# Nanobody design against a bacterial TLDc domain-containing protein

Target sequence: MRIVKMERRSGGCDYWAIASSSYKTSNLWGFLSQLQSNTDVLIAMAKESDMNGCLNMFHIFTVESNVYIGCVCNKFTPEKCILLKDDTRYFFKTTKQGFINLAHQWVKIYEQGPPGISIEEVSSDEWQVESMTKQDIEHYKELADRKTGLILGGTARNEKNDASIQQ

Starting nanobody sequence: QVQLVESGGGSVQAGGSLRLSCAASGYTISNYAMAWFRQAPGKGDERVAVIITLLSATNYADSVKGRFTISQDNAKNTVYLQMNSLKPEDTALYYCASSKYYSGLDDFDNWGQGTQVTVSS

Predicted structure:
């Protein structure tokens, strides 16, 4: 089960992870954080089956019915991305239908401007995006390992490389 | 007050190249998807290429893949279509269009007037 809890940053509309079940969501929430207010681009991207693009360091692409996101722009060749697309150390992966459902929910919740946003995989490649209260945020901050940001007994990947997690 | 102005059309021999430009005013192209369409005599419109400018993500019609390249220059607020290995069947009026991302790329709401491309054998 993949879970990430995000808090709105002080003085901005950006959201950043405060807790997660594992490192496997890092590229998803990192990419979403880089979109900022341009969230509606997710709708355009989800409708194009052959899209292949970058936002800063985050490479996003589709292969067959799957969407892949990795912090590997200018680091991997296109051939290396295809070779390694299923390696969860480098890529977040979900189904195209799952990504479409996630994208519509993210856009709707982001527009509300809540103090925090929760993203949870409620079943395989099925996503739920919900607003969080300030109380929810404080709760997850207390549960999360301050060094790793994990909440559900996972092993955090402490890869402090500039291409993946910016903690 | 949004305007799209194409340029760079003309006549060229088969196998030649042309670069079309689409200059936008009244908005910033990074907030929109940009596309090139073409209309040949007696035929309907064909979307030749599209770019989701925020992501620099591109897609092409099968008829032009490998020959045409869409690109952007955000500093000039301009989108380009590089057309290589041109064929007589590429002869058409080429025009650019923009779409808000939320419209899902099926509903282009700003259009240029077009620039003619003629490819002779």

All structures and binding changes described here are computed predictions, and none has been confirmed by measurement.

## Step 1: I52G+L55F+G104S

Once I52G+L55F+G104S is made, the predicted interaction with the target is severely undermined. In the starting binder's CDR2, I52 rests on target A44, M45 and M51, while L55 sits against target F31, V41 and M45 and forms a backbone hydrogen bond with target C54. G104 in CDR3 only grazes target A44 and K47.

The variant has no reliable modelled pose. Disturbed hydrophobic packing is a likely cause, but the mutations cannot be judged separately. The starting sequence remains the working design.

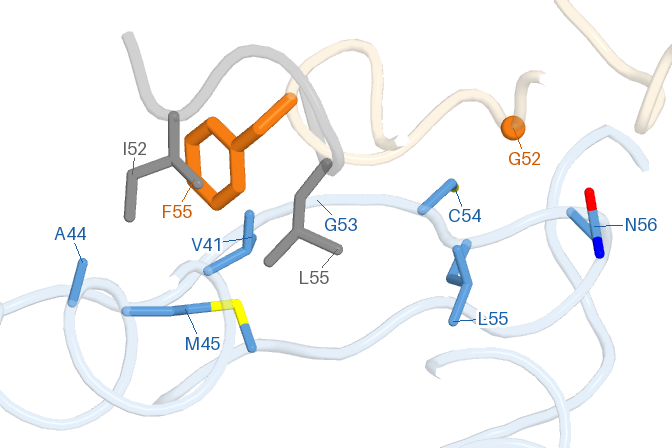
L55F and I52G near target V41, A44, M45 and C54, with old side chains in gray, new ones in orange and target residues in blue. Only one of the repeated predictions is pictured each time, with dashes for its possible hydrogen bonds; the text follows the consensus of the predictions, so the two can differ.

## Step 2: Y102R

With Y102R in place, the binder is predicted to bind better. The CDR3 tyrosine lies against target D40. Arginine keeps that contact and adds salt bridges to target D40 and E111, so the gain probably comes from matching an acidic patch with a positive charge. Y102R joins the working design.

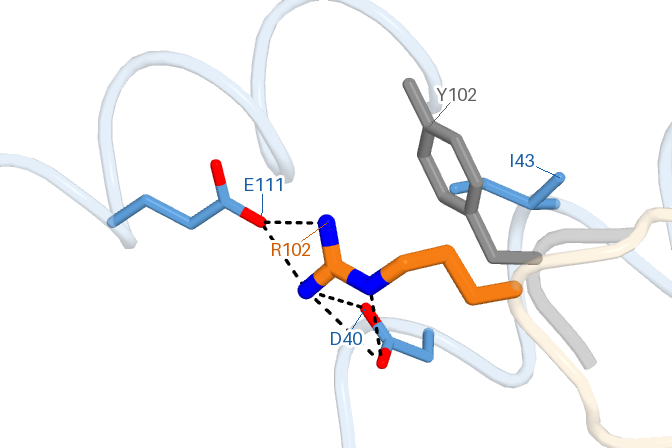
Y102R with target D40, I43 and E111.

## Step 3: L55F+N59R+R102S

L55F+N59R+R102S seems to diminish predicted affinity sharply. In the working design, binder L55 touches target V41, M45 and L55, N59 in CDR2 hydrogen-bonds to target E48, and R102 pairs with the acidic patch.

The variant cannot be placed with confidence. Serine cannot keep the arginine's salt bridges, though the bulkier CDR2 residues may also contribute. None of these mutations is kept.

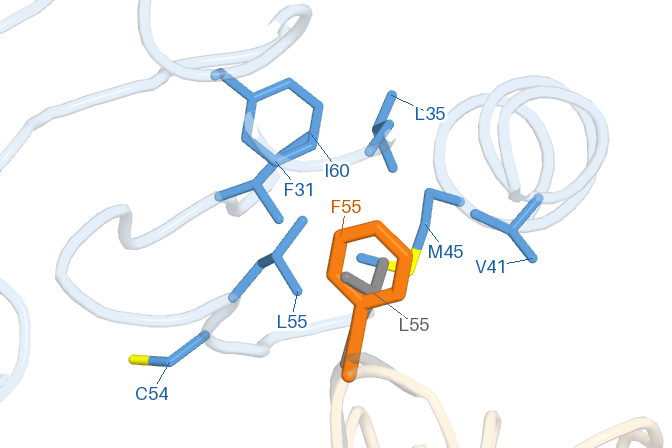
L55F among target F31, L35, V41, M45, C54, L55 and I60.

## Step 4: Y101G+G104S+L105P

Once Y101G+G104S+L105P is made, the modelled interaction is greatly weakened. These CDR3 positions face a helical stretch of the target: Y101 covers target D40, V41 and A44, L105 meets target A44 and E48, and G104 makes only glancing contact.

No dependable pose emerges. Glycine removes an aromatic surface and proline restricts the loop's backbone, and either could spoil the fit. The working design is unchanged.

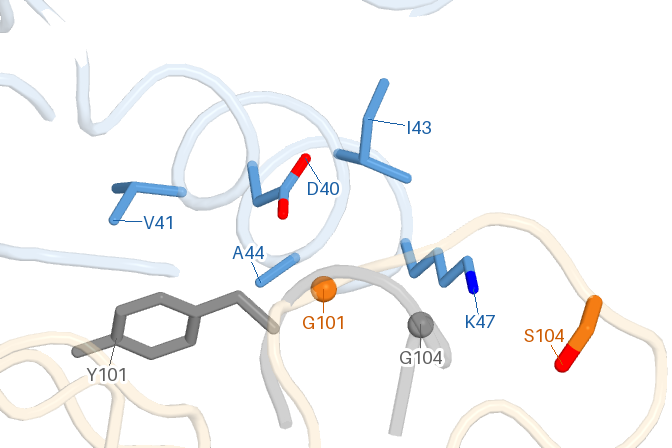
Y101G and G104S beside target D40, V41, I43, A44 and K47.

## Step 5: A57N+L105I+F108Y

With A57N+L105I+F108Y in place, the binder is expected to bind far better. A57 in CDR2 hardly reaches target N52 and G53. Asparagine fits against target M45, M51, N52 and G53 and hydrogen-bonds to the backbone of target D50, N52 and G53. Nearby, the backbone of binder T58 gains a hydrogen bond to target N52, and binder L55 gains contact with target F31 and G53.

In CDR3, I105 keeps the leucine's contacts, and position 108 has no lasting contact before or after. N57, whose amide can both donate and accept hydrogen bonds, offers a plausible explanation, but this step does not isolate it. All three mutations are carried forward.

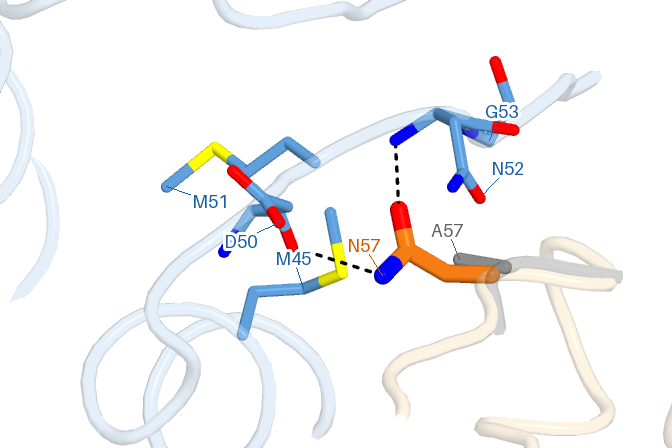
A57N with target M45, D50, M51, N52 and G53.

## Step 6: S56D+N59S+G104N

S56D+N59S+G104N appears to cut computed affinity steeply. Binder N59 now lies along target E48 and D50, hydrogen-bonding to target S49 and the D50 backbone. The shorter serine only brushes this loop. Binder N57 also loses its bond to target D50, T58 its bond to target N52, and I105 its contact with target E48.

Binder D56 remains marginal to the interface, and N104 makes no stable contact. The loss may reflect a loosened CDR2 hydrogen-bond network, although no single mutation can be blamed. The set is dropped.

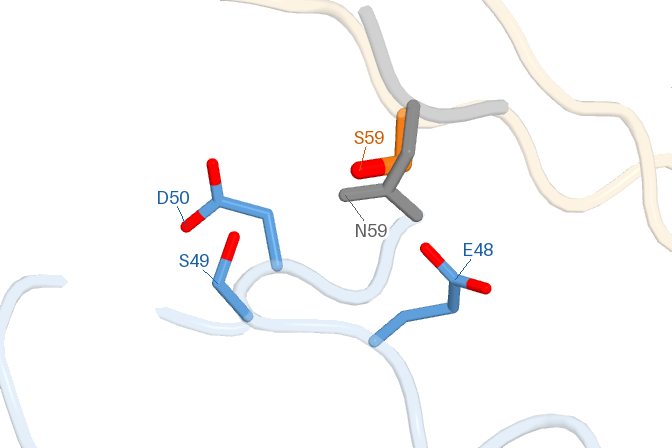
N59S beside target E48, S49 and D50.

## Step 7: T58R

Once T58R is made, the predicted interaction is weakened. The backbone of this CDR2 threonine hydrogen-bonds to target N52, which arginine scarcely touches. Binder N57 also loses its packing and hydrogen bond with target G53. The compact, branched threonine may help hold the local backbone in position, and it stays in the working design.

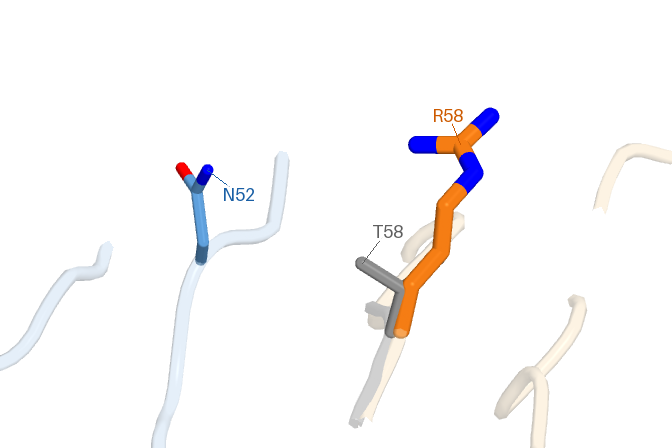
T58R next to target N52.

## Step 8: D106Y

With D106Y in place, the binder is modelled as binding much worse. D106 in CDR3 forms a salt bridge with target K47. Tyrosine trades this for contact with target A44 and a hydrogen bond to target E48, while binder R102 loses its salt bridge to target D40 and its packing against target D40 and I43. The new contacts apparently cannot repay the lost charge pairs, and D106 is retained.

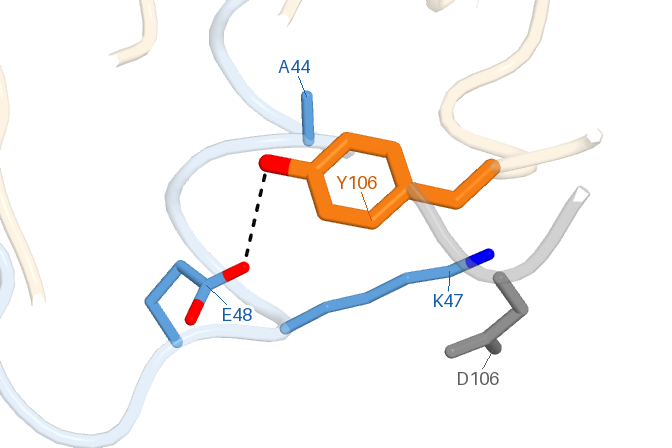
D106Y with target A44, K47 and E48.

## Step 9: N57D

N57D seems to diminish predicted affinity drastically. Binder N57 bonds to the backbone of target D50, N52 and G53, whereas the aspartate variant has no trustworthy pose. Aspartate is nearly the same shape, but its side chain cannot donate hydrogen bonds and brings a negative charge near target D50. This suggests that the neutral amide matters, and N57 stays.

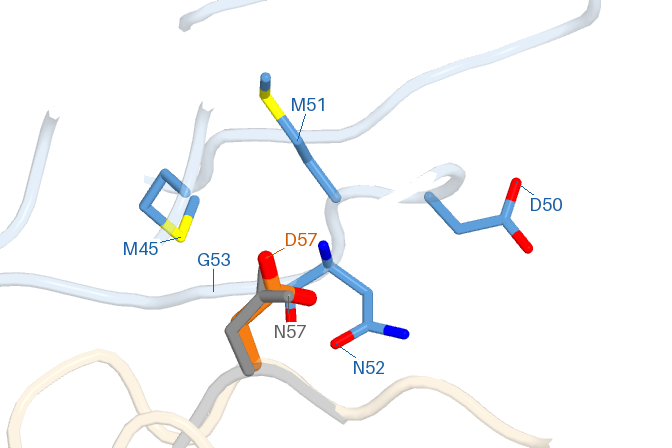
N57D laid onto the earlier design's pose, with target M45, D50, M51, N52 and G53.

## Step 10: S99R

Once S99R is made, the computed interaction is strengthened. S99 in CDR3 has no persistent contact with the target, but the longer arginine reaches target E48 and forms a salt bridge. Binder I105 gives up its contacts with target A44 and E48, a cost the new charge pair seems to outweigh. S99R enters the working design.

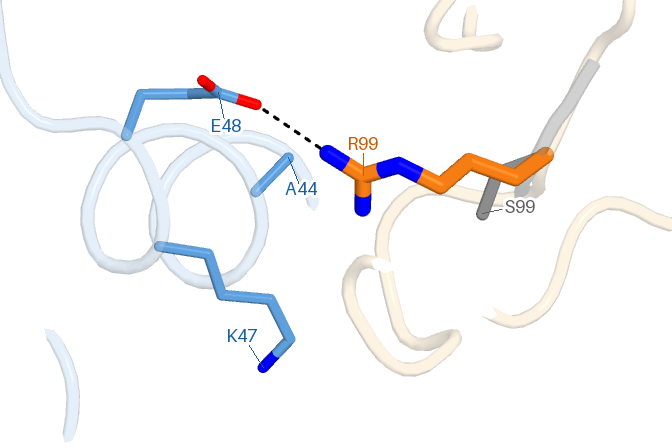
S99R with target A44, K47 and E48.

## Step 11: N59L

With N59L in place, predicted binding is far poorer. Binder N59 hydrogen-bonds to target S49 and the D50 backbone, and with leucine no convincing pose is found. Leucine is similar in size but nonpolar, so it probably fails to satisfy this polar loop. The mutation is not kept.

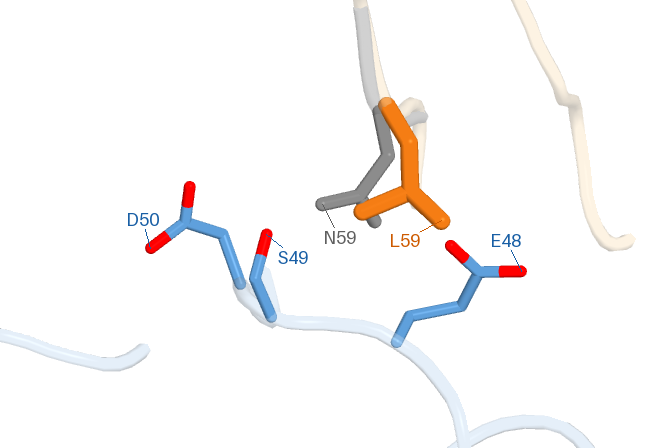
N59L laid onto the earlier design's pose, with target E48, S49 and D50.

## Step 12: Y101G

Y101G appears to reduce modelled affinity greatly. Binder Y101 spreads over target D40, V41 and A44, and without it the complex cannot be modelled reliably. Glycine presumably removes that packing and may also loosen CDR3. This mutation, also present in step 4, is therefore enough to cause a large predicted loss alone. Y101 stays.

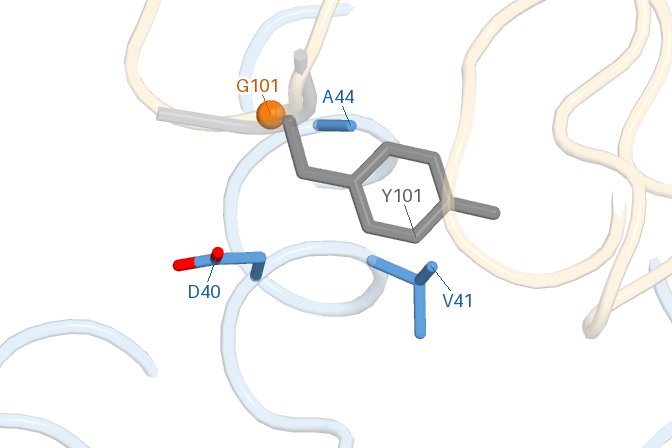
Y101G facing target D40, V41 and A44.

## Step 13: N59Y

Once N59Y is made, the predicted interaction is badly undermined. The variant has no well-defined pose. Tyrosine can form hydrogen bonds, but its hydroxyl sits beyond a large ring and is unlikely to reproduce the asparagine's bonds to target S49 and D50. The working design keeps N59.

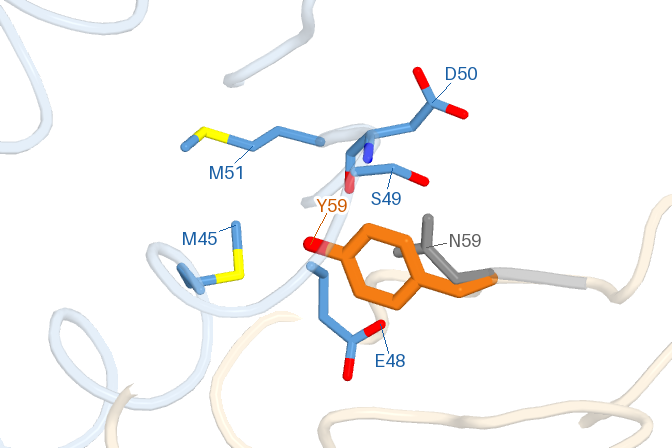
N59Y laid onto the earlier design's pose, with target M45, E48, S49, D50 and M51.

## Step 14: Y101W

With Y101W in place, the binder is expected to bind much worse. Tryptophan covers target D40, V41 and A44 as tyrosine does, and adds a backbone hydrogen bond with target A44. Elsewhere, binder L55 loses touch with target G53. These contacts do not explain so large a drop. The tyrosine is retained.

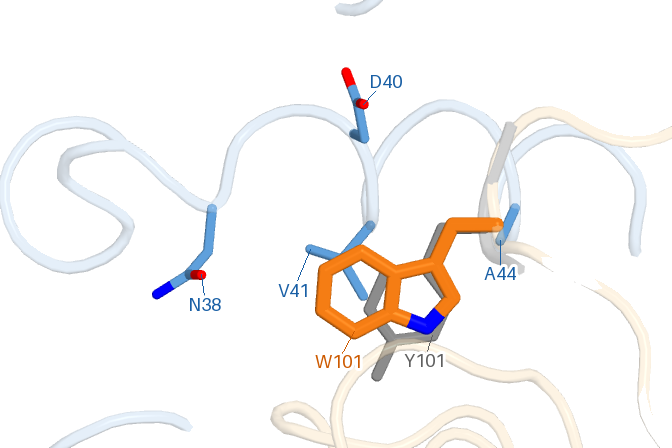
Y101W with target N38, D40, V41 and A44.

## Step 15: T58W

T58W seems to lower computed affinity severely. Binder T58 now hydrogen-bonds to target N52 through both backbone and side chain, while tryptophan merely leans on it. Binder N57 also loses its bonds to target D50 and G53, along with its packing on G53. As with arginine, a large residue here appears to unsettle its neighbour. T58 stays.

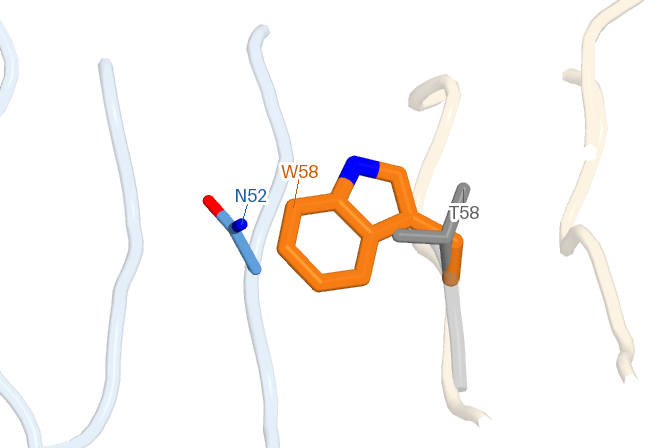
T58W next to target N52.

## Step 16: I52G+L55F+R99S

Once I52G+L55F+R99S is made, the modelled interaction is far weaker. Binder I52 and L55 together cover target F31, V41, A44 and M45, and R99 pairs with target E48. The variant yields no credible pose. R99S undoes the gain of step 10, and the CDR2 mutations may disrupt hydrophobic packing, but their shares are unknown. None is adopted.

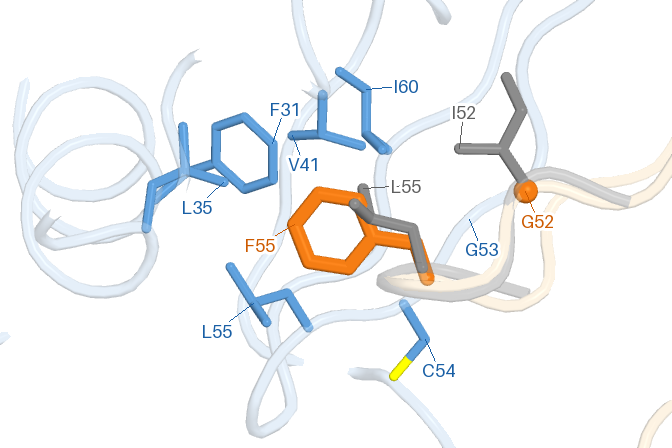
L55F and I52G laid onto the earlier design's pose, near target F31, L35, V41, C54 and I60.

## Step 17: N59V

With N59V in place, the binder is predicted to bind far worse. Valine keeps contact with target E48 but lacks the asparagine's hydrogen bonds to target S49 and D50. Binder N57 loses its bond to target D50, and T58 its bonds to target N52. Framework K65 gains a salt bridge with target D50, apparently too little to compensate. N59 is retained.

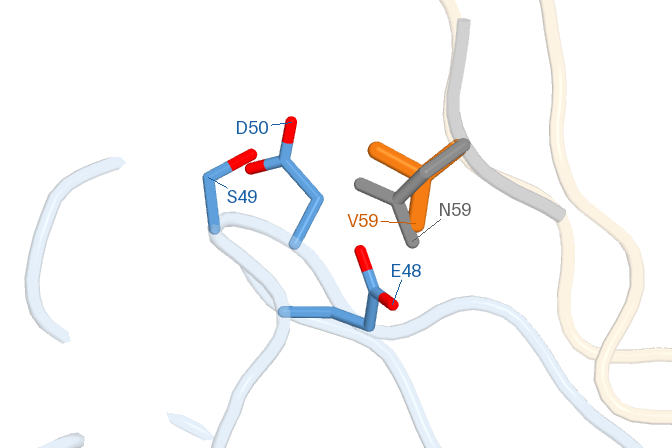
N59V beside target E48, S49 and D50.

## Final design: A57N+S99R+Y102R+L105I+F108Y

The best design combines steps 2, 5 and 10. It is predicted to bind far better than the starting nanobody, and its interface is modelled with confidence.

Final sequence: QVQLVESGGGSVQAGGSLRLSCAASGYTISNYAMAWFRQAPGKGDERVAVIITLLSNTNYADSVKGRFTISQDNAKNTVYLQMNSLKPEDTALYYCASRKYRSGIDDYDNWGQGTQVTVSS

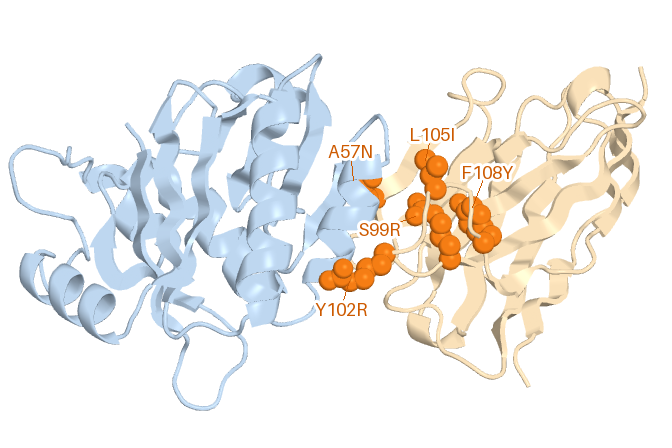
The whole final complex, with the target in pale blue, the binder in pale orange and side chains that differ from the start as orange spheres.

## What this target wants from a binder

In CDR2, the predictions favor compact, neutral, polar side chains. Binder N57, T58 and N59 hydrogen-bond along target S49 to G53, often to its backbone. Avoid aspartate at 57, bulky residues at 58, and aliphatic or aromatic residues at 59. Beside them, binder I52, L54 and L55 cover the hydrophobic surface around target F31, V41, A44 and M45. Every variant containing I52G or L55F fares poorly, though neither is tested alone.

In CDR3, the predictions favor tyrosine at 101 over both glycine and tryptophan, surrounded by complementary charges: R99 for target E48, and R102 for target D40 and E111. Aspartate is preferred to tyrosine at 106, while the separate value of I105 and Y108 is unknown. Throughout, the predictions disfavor gaining a new contact at the expense of neighbouring hydrogen bonds or salt bridges.